# Side-chain requirements at a minibinder–methyltransferase interface

The target is a methylated-DNA--[protein]-cysteine S-methyltransferase from Lactobacillales, a protein that repairs DNA by transferring an alkyl group from a damaged base to one of its own cysteines.

Target sequence: MTVLTKIDTPLGVMIAASDKVALTGLWFEGQKYECAFVKNPEWDDSLALWDSVKTWINQYYHEKTPGTPLFSIAYEGGTPFQQSVWNTLLEIPFGEVWTYNEVTHRVSEKIGRKTSPRAVANAIGKNPIALLVPCHRVVATTGKLTGFAGGLNRKTTLLQLEGHQIQGDTVIHNEA

Starting sequence of the 71-residue minibinder: SRRRRSLSESELMDLLRKIKEFLKSEGVPPDDDEEVQPYYEAWEARLEEEGGKENIDEYVDVFVEVYRARQ

Co-folded model of the target and the binder:
Amino acid sequence: MTVLTKIDTPLGVMIAASDKVALTGLWFEGQKYECAFVKNPEWDDSLALWDSVKTWINQYYHEKTPGTPLFSIAYEGGTPFQQSVWNTLLEIPFGEVWTYNEVTHRVSEKIGRKTSPRAVANAIGKNPIALLVPCHRVVATTGKLTGFAGGLNRKTTLLQLEGHQIQGDTVIHNEA
Amino acid sequence: SRRRRSLSESELMDLLRKIKEFLKSEGVPPDDDEEVQPYYEAWEARLEEEGGKENIDEYVDVFVEVYRARQ
């Protein structure tokens, strides 16, 4: 049984989904692929898990490095390839970005076969758990943001919150 | 009722191992990316259409079906 709630955030309302054990979805309202794996849901604001999710989201927006979530995440759907991509995104630390090519290389190692940046980018766009599975941390080799299911304005803001400098649509790297 | 769940890292490794063993048993070199890629693409498309499975053997069964349909 999947239950849903709405959570107000500084970047707009988000829809959260849970199987009553783990967080299984988190989307900006109106984003592409909103609720993509959800079947026959019920709205239920009373789940105790929601308080922990709201706390983490508040820490993310107001703290430089949010603490470890006091809840589990799980994927309610997605193919083995898609889940491999999303698990690779979890490895990207707060305050860092990886390129689509770097993610592609790591996914290829996990699945034991060649894949492509196009296939990986498609799976990244279908990420069911925004923020926690950090698809916003993936950029082109030039630093261009290129896309985000929640919109490029939100991606820009999320990366700036994490300490990146953005000029136009591009992350600017400082020389060491 | 049926319940879909995340694949653990060990489950993913077992799934991929079983698929490679199946390909090898059919005389298909599992590391020949050009030869295997169409089977994996068809597999992913079928899984996206059908949804997640309860266990890795069901994922393997879909791969076997896709492979045989292309023979």

The site centres on the target helix that begins at Pro80. On one side lies the segment from Ile73 to Thr79, and on the other a basic flank from Lys110 to Lys114. In the starting complex, binder Leu7, Leu15, Trp43, Leu47 and Tyr59 surround target Pro80, the binder's N-terminal loop runs beside target Tyr75, and its first two helices reach the basic flank.

Each design applies one or more edits to the incumbent, the best design so far. All structures and binding effects are model predictions, and experiments might show otherwise.

## The binder's helical face

The first design changes leucine 12 to aspartate and lysine 20 to asparagine, both in binder helix 1, and its predicted affinity is far lower. Binder Leu12 originally grazes target Pro80 and Ser84, while Lys20 hydrogen-bonds to the backbone of target Gly112. The variant cannot be placed reliably. A carboxylate may be unwelcome beside the proline, or asparagine may be too short to reach the backbone, but the two effects cannot be separated.

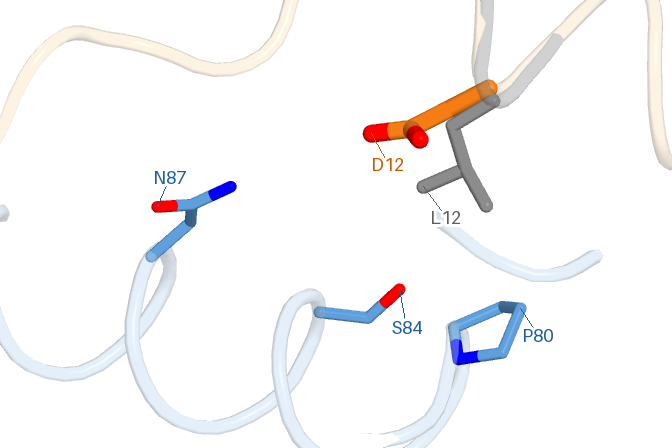
Leucine 12 to aspartate, overlaid on the earlier pose, with the old side chain gray, the new one orange and target Pro80, Ser84 and Asn87 blue. Here and below, any dashes link polar atoms that lie close in one sampled model; only those that persist from model to model count as bonds in the text.

Changing glutamate 48 to leucine, in helix 2, brings a predicted gain and a new incumbent. The glutamate hydrogen-bonds to target Gln82 and forms a salt bridge with Lys126, whereas the leucine rests against target Thr79. Polar contacts must repay the cost of shedding water, so a nonpolar contact may be the better bargain in this background.

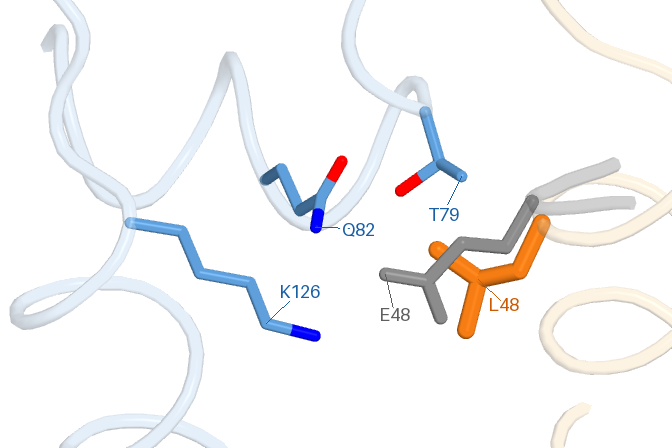
Glutamate 48 to leucine, with target Thr79, Gln82 and Lys126.

Shortening glutamate 9 to aspartate, in helix 1, gives a design that underperforms in silico. The glutamate pairs with target Lys110, although it also approaches the acidic Glu91. The aspartate instead hydrogen-bonds to target Asn87. Elsewhere, binder Arg5 releases target Glu76 and binder Leu47 leaves target Thr79, so the cost may lie partly beyond the edited position.

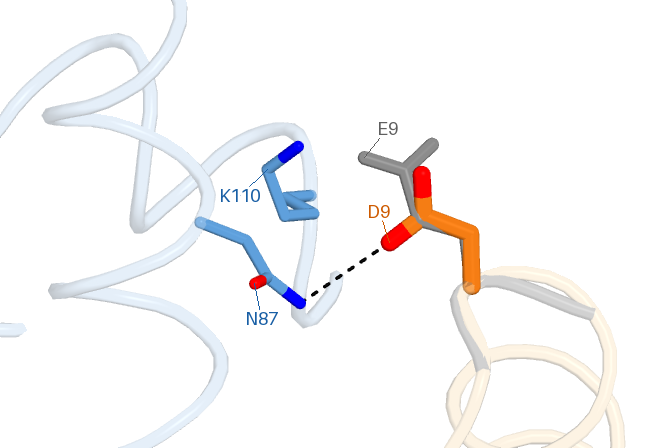
Glutamate 9 to aspartate, with target Asn87 and Lys110.

## The N-terminal loop and the patch around target Pro80

The next design combines arginine 5 to aspartate and serine 6 to phenylalanine, in the loop, with aspartate 33 to serine in helix 2. It is predicted to bind far more weakly. In the incumbent, Arg5 lies against target Glu76 and bonds to its backbone, Ser6 hydrogen-bonds to the backbone of target Tyr75, and Asp33 contacts target Lys114. No dependable pose emerges for the variant. An acid beside target Glu76 or a bulky ring in the closely paired loop could be responsible, though no edit is tested alone.

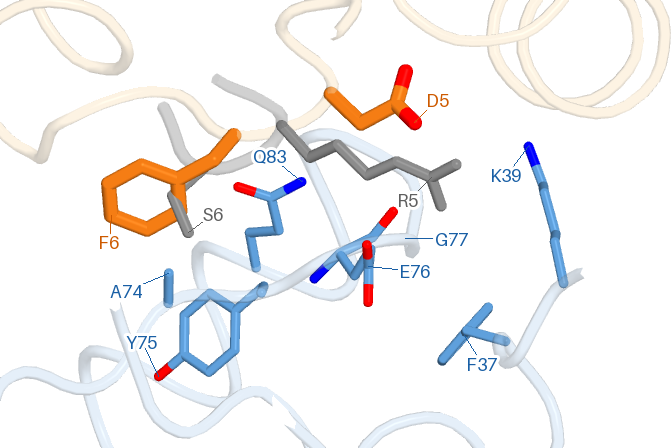
Arginine 5 to aspartate and serine 6 to phenylalanine, with target residues including Lys39, Ala74, Tyr75 and Glu76.

A large predicted loss follows the edit of leucine 12 to isoleucine. The leucine touches target Pro80 in this incumbent, and the variant's position on the target is uncertain. Branching next to the backbone may fit poorly among the present neighbours, but there are no new contacts to confirm this or to establish a general need for leucine.

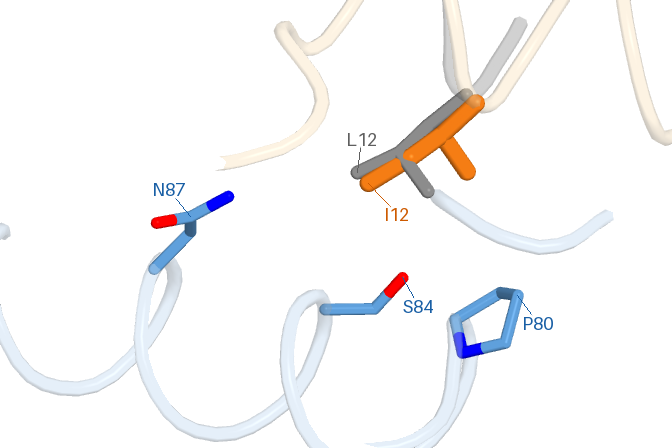
Leucine 12 to isoleucine, with target Pro80, Ser84 and Asn87.

In the loop, changing leucine 7 to isoleucine raises predicted affinity, and the edit is kept. Both residues contact target Pro80 and hydrogen-bond through their backbone to target Gln83, but isoleucine also nestles against that glutamine. Its shape may suit this corner well enough to offset the contacts that binder Ser6 loses with target Ala74 and binder Leu12 with target Pro80.

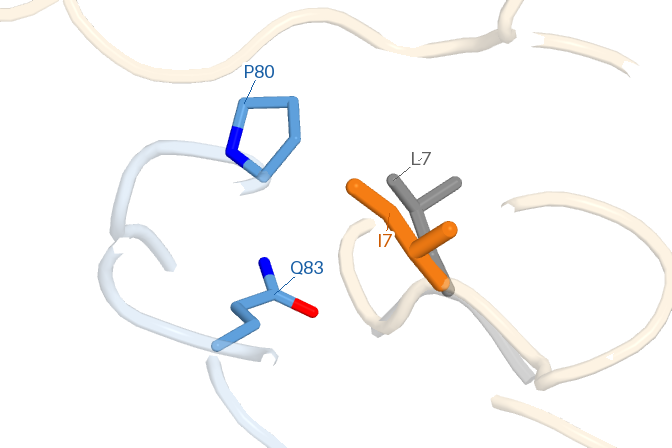
Leucine 7 to isoleucine, with target Pro80 and Gln83.

With isoleucine 7 changed to valine, the design underperforms in silico by a wide margin. The backbone hydrogen bond to target Gln83 survives, but the side chain no longer packs against either Gln83 or Pro80. Binder Trp43 and Leu47 also lose the proline, which suggests that a single methyl group helps to seat the wider hydrophobic cluster.

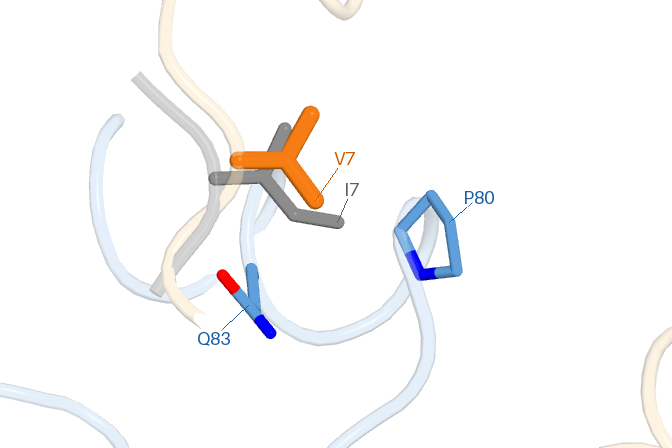
Isoleucine 7 to valine, with target Pro80 and Gln83.

## The basic flank and the rim of the site

Glutamate 9 to aspartate now appears together with leucine 16 to tyrosine, both in helix 1. This design is predicted to bind more tightly and becomes the incumbent. Binder Glu9 has no persistent partner by this stage, whereas Asp9 hydrogen-bonds to target Asn87 and forms a salt bridge with Lys110, despite the nearby Glu91. Binder Tyr16 keeps the leucine's contact with target Ile111 and extends to Arg113.

In addition, the backbone of binder Ile7 bonds to target Asn87, and binder Leu12 settles against target Pro80 and Ser84. Since aspartate alone gives a predicted loss earlier, its value may depend on binder Ile7 or Tyr16, and neither new edit can take sole credit.

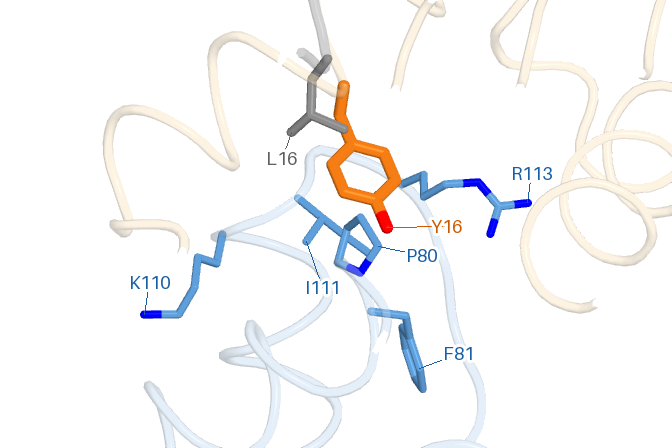
Leucine 16 to tyrosine, with target Pro80, Phe81, Lys110, Ile111 and Arg113.

Along helix 2, one design changes aspartate 33 to glutamate, glutamine 37 to alanine and leucine 48 back to glutamate. It outperforms the incumbent in silico and replaces it. The longer Glu33 retains contact with target Lys114 and adds a salt bridge to target Arg113, which loses its hydrogen bond with binder Gln37 and its packing with binder Tyr16. Binder Glu48 regains its hydrogen bond to target Gln82. Giving the arginine a charged partner is a plausible source of the predicted gain. The reversal at position 48 need not contribute, since leucine fares better when that position is tested alone.

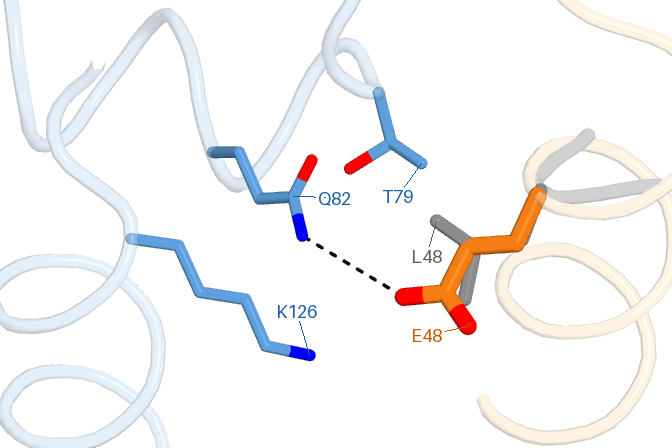
Leucine 48 to glutamate, with target Thr79, Gln82 and Lys126.

Arginine 2 to tryptophan in the loop, methionine 13 to asparagine in helix 1 and glutamate 48 to tyrosine in helix 2 together produce a large predicted loss. The binder shifts on the target, giving up the salt bridge from Arg2 to target Glu76 and the hydrogen bond from Glu48 to target Gln82. The tryptophan lodges among target Pro69, Ile73, Leu90 and Leu132, while the other new side chains only skim the surface. The new hydrophobic contacts apparently fail to compensate for the disturbed pose.

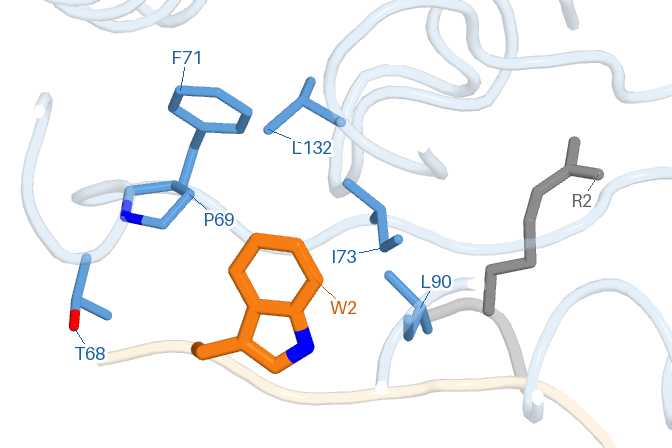
Arginine 2 to tryptophan, with the old binder overlaid on the new pose near target Pro69, Ile73, Leu90 and Leu132.

Changing lysine 20 to arginine leaves predicted affinity about the same, and the incumbent stands. Both side chains hydrogen-bond to the backbone of target Gly112, so either long, basic donor seems adequate.

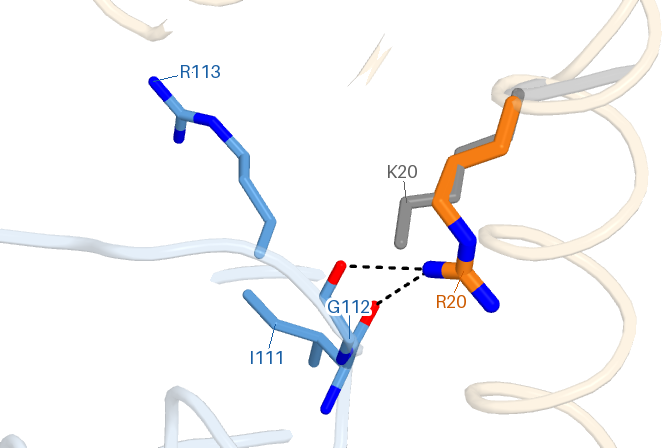
Lysine 20 to arginine, with target Ile111, Gly112 and Arg113.

Another design joins serine 8 to alanine in the loop, lysine 20 to glutamine in helix 1 and glutamate 44 to tyrosine in helix 2. Predicted affinity is lower. Position 8 remains at the fringe of target Asn87, and the glutamine preserves the bond to target Gly112. The tyrosine lies against target Thr79 and Phe81 but lacks the glutamate's hydrogen bond to Thr79. Binder Glu48 also loses its bond to target Gln82. These polar losses may outweigh the extra packing made by binder Tyr16, Tyr44 and Glu48, although no single edit can be blamed.

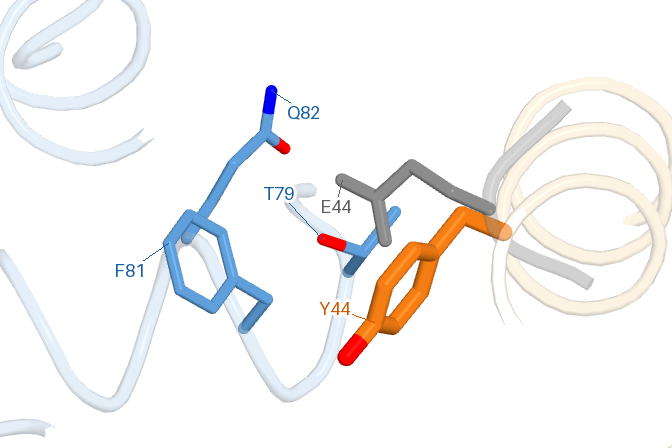
Glutamate 44 to tyrosine, with target Thr79, Phe81 and Gln82.

## Along binder helix 1

When aspartate 9 is changed to alanine, the design is predicted to bind much more weakly. Alanine can neither hydrogen-bond to target Asn87 nor pair with Lys110. Binder Ile7 also loses its bond to target Asn87, and binder Trp43 and Leu47 part from target Pro80, although binder Leu12 gains contact with target Ile111. In this background the aspartate appears to help hold the binder in register.

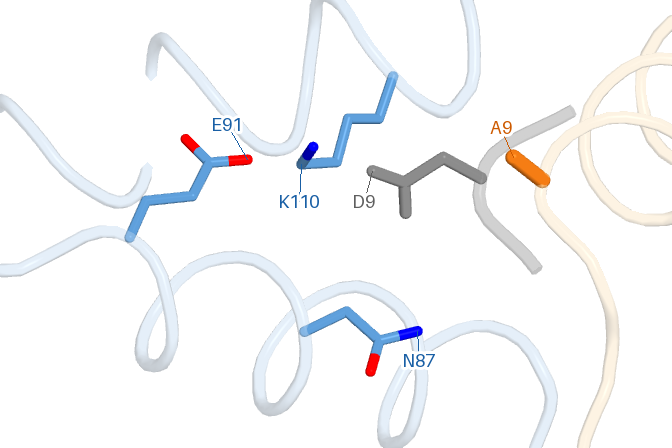
Aspartate 9 to alanine, with target Asn87, Glu91 and Lys110.

Combining leucine 12 to isoleucine, lysine 20 to arginine and glycine 52 to proline yields no clear predicted change, and the edits are not adopted. The isoleucine keeps contact with target Ser84 but not Pro80, and the arginine maintains the bond to target Gly112. The proline, at a previously unengaged loop position, merely brushes target Glu76.

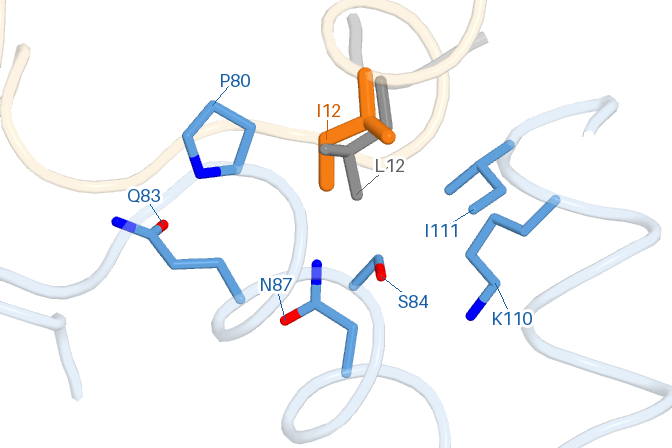
Leucine 12 to isoleucine, with target residues including Pro80, Ser84 and Ile111.

The edit of arginine 17 to alanine performs on a par with the incumbent in silico and is set aside. Neither side chain engages the target consistently, which probably explains the indifference.

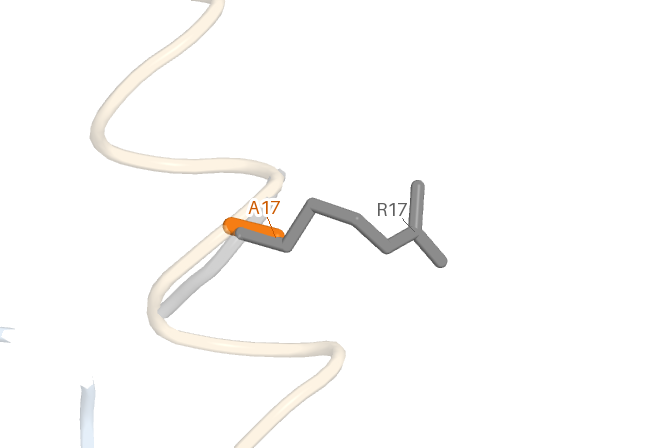
Arginine 17 to alanine, with no target residue near enough to be drawn.

Applied alone to this incumbent, leucine 12 to isoleucine leaves predicted affinity essentially level, so leucine stays. Again the contact with target Ser84 persists while that with Pro80 disappears. The same edit causes a large predicted loss in an earlier background, suggesting that the intervening edits make the interface less reliant on this side chain's exact shape.

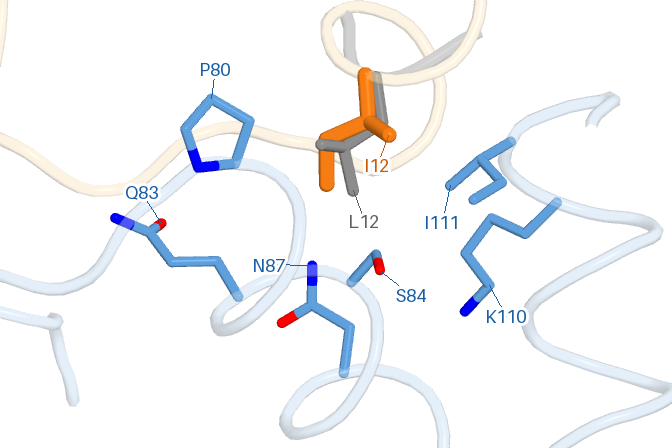
Leucine 12 to isoleucine, with target Pro80, Gln83, Ser84, Asn87, Lys110 and Ile111.

## The interface as a whole

The best design overall is the one that introduces Glu33 and Ala37 and restores Glu48, having inherited Ile7, Asp9 and Tyr16. Its interface is modelled with confidence, and its predicted affinity is far higher than that of the starting design.

Final sequence: SRRRRSISDSELMDLYRKIKEFLKSEGVPPDDEEEVAPYYEAWEARLEEEGGKENIDEYVDVFVEVYRARQ

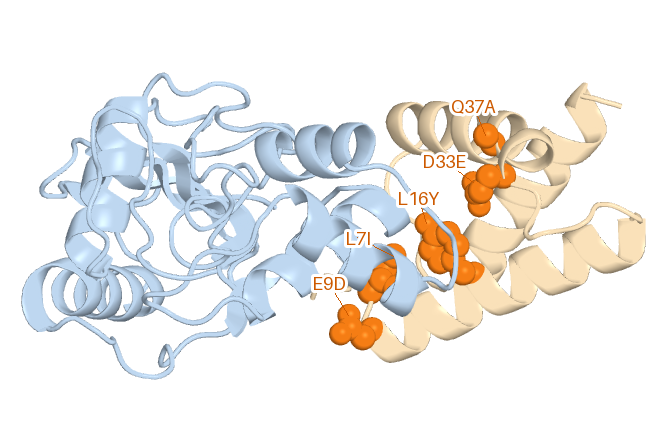
The final complex, with the target pale blue, the binder pale orange and side chains that differ from the start as orange spheres.

The predictions favor a hydrophobic enclosure for target Pro80, built from binder Ile7, Leu12, Leu15, Trp43, Leu47 and Tyr59. Position 7 prefers isoleucine to leucine or valine, while position 12 accepts isoleucine only in the later background. Beside this core, the favored loop pairs Ser6 with the backbone of target Tyr75 and presents Arg2 and Arg5 to target Glu76.

At the rim, the favored pattern is largely acidic. Binder Asp9 links target Asn87 and Lys110, Glu33 pairs with target Arg113, and Glu44 hydrogen-bonds to target Thr79. A large side chain at position 16 covers target Ile111, and a long hydrogen-bond donor at position 20 reaches target Gly112. Position 48 can use leucine or glutamate, and position 17 tolerates alanine.

The predictions argue against trimming Ile7 to valine or Asp9 to alanine. Less certainly, because the evidence comes from combined edits, they also disfavor acids at positions 5 and 12, and aromatic rings in place of the polar residues at positions 2, 6, 44 and 48.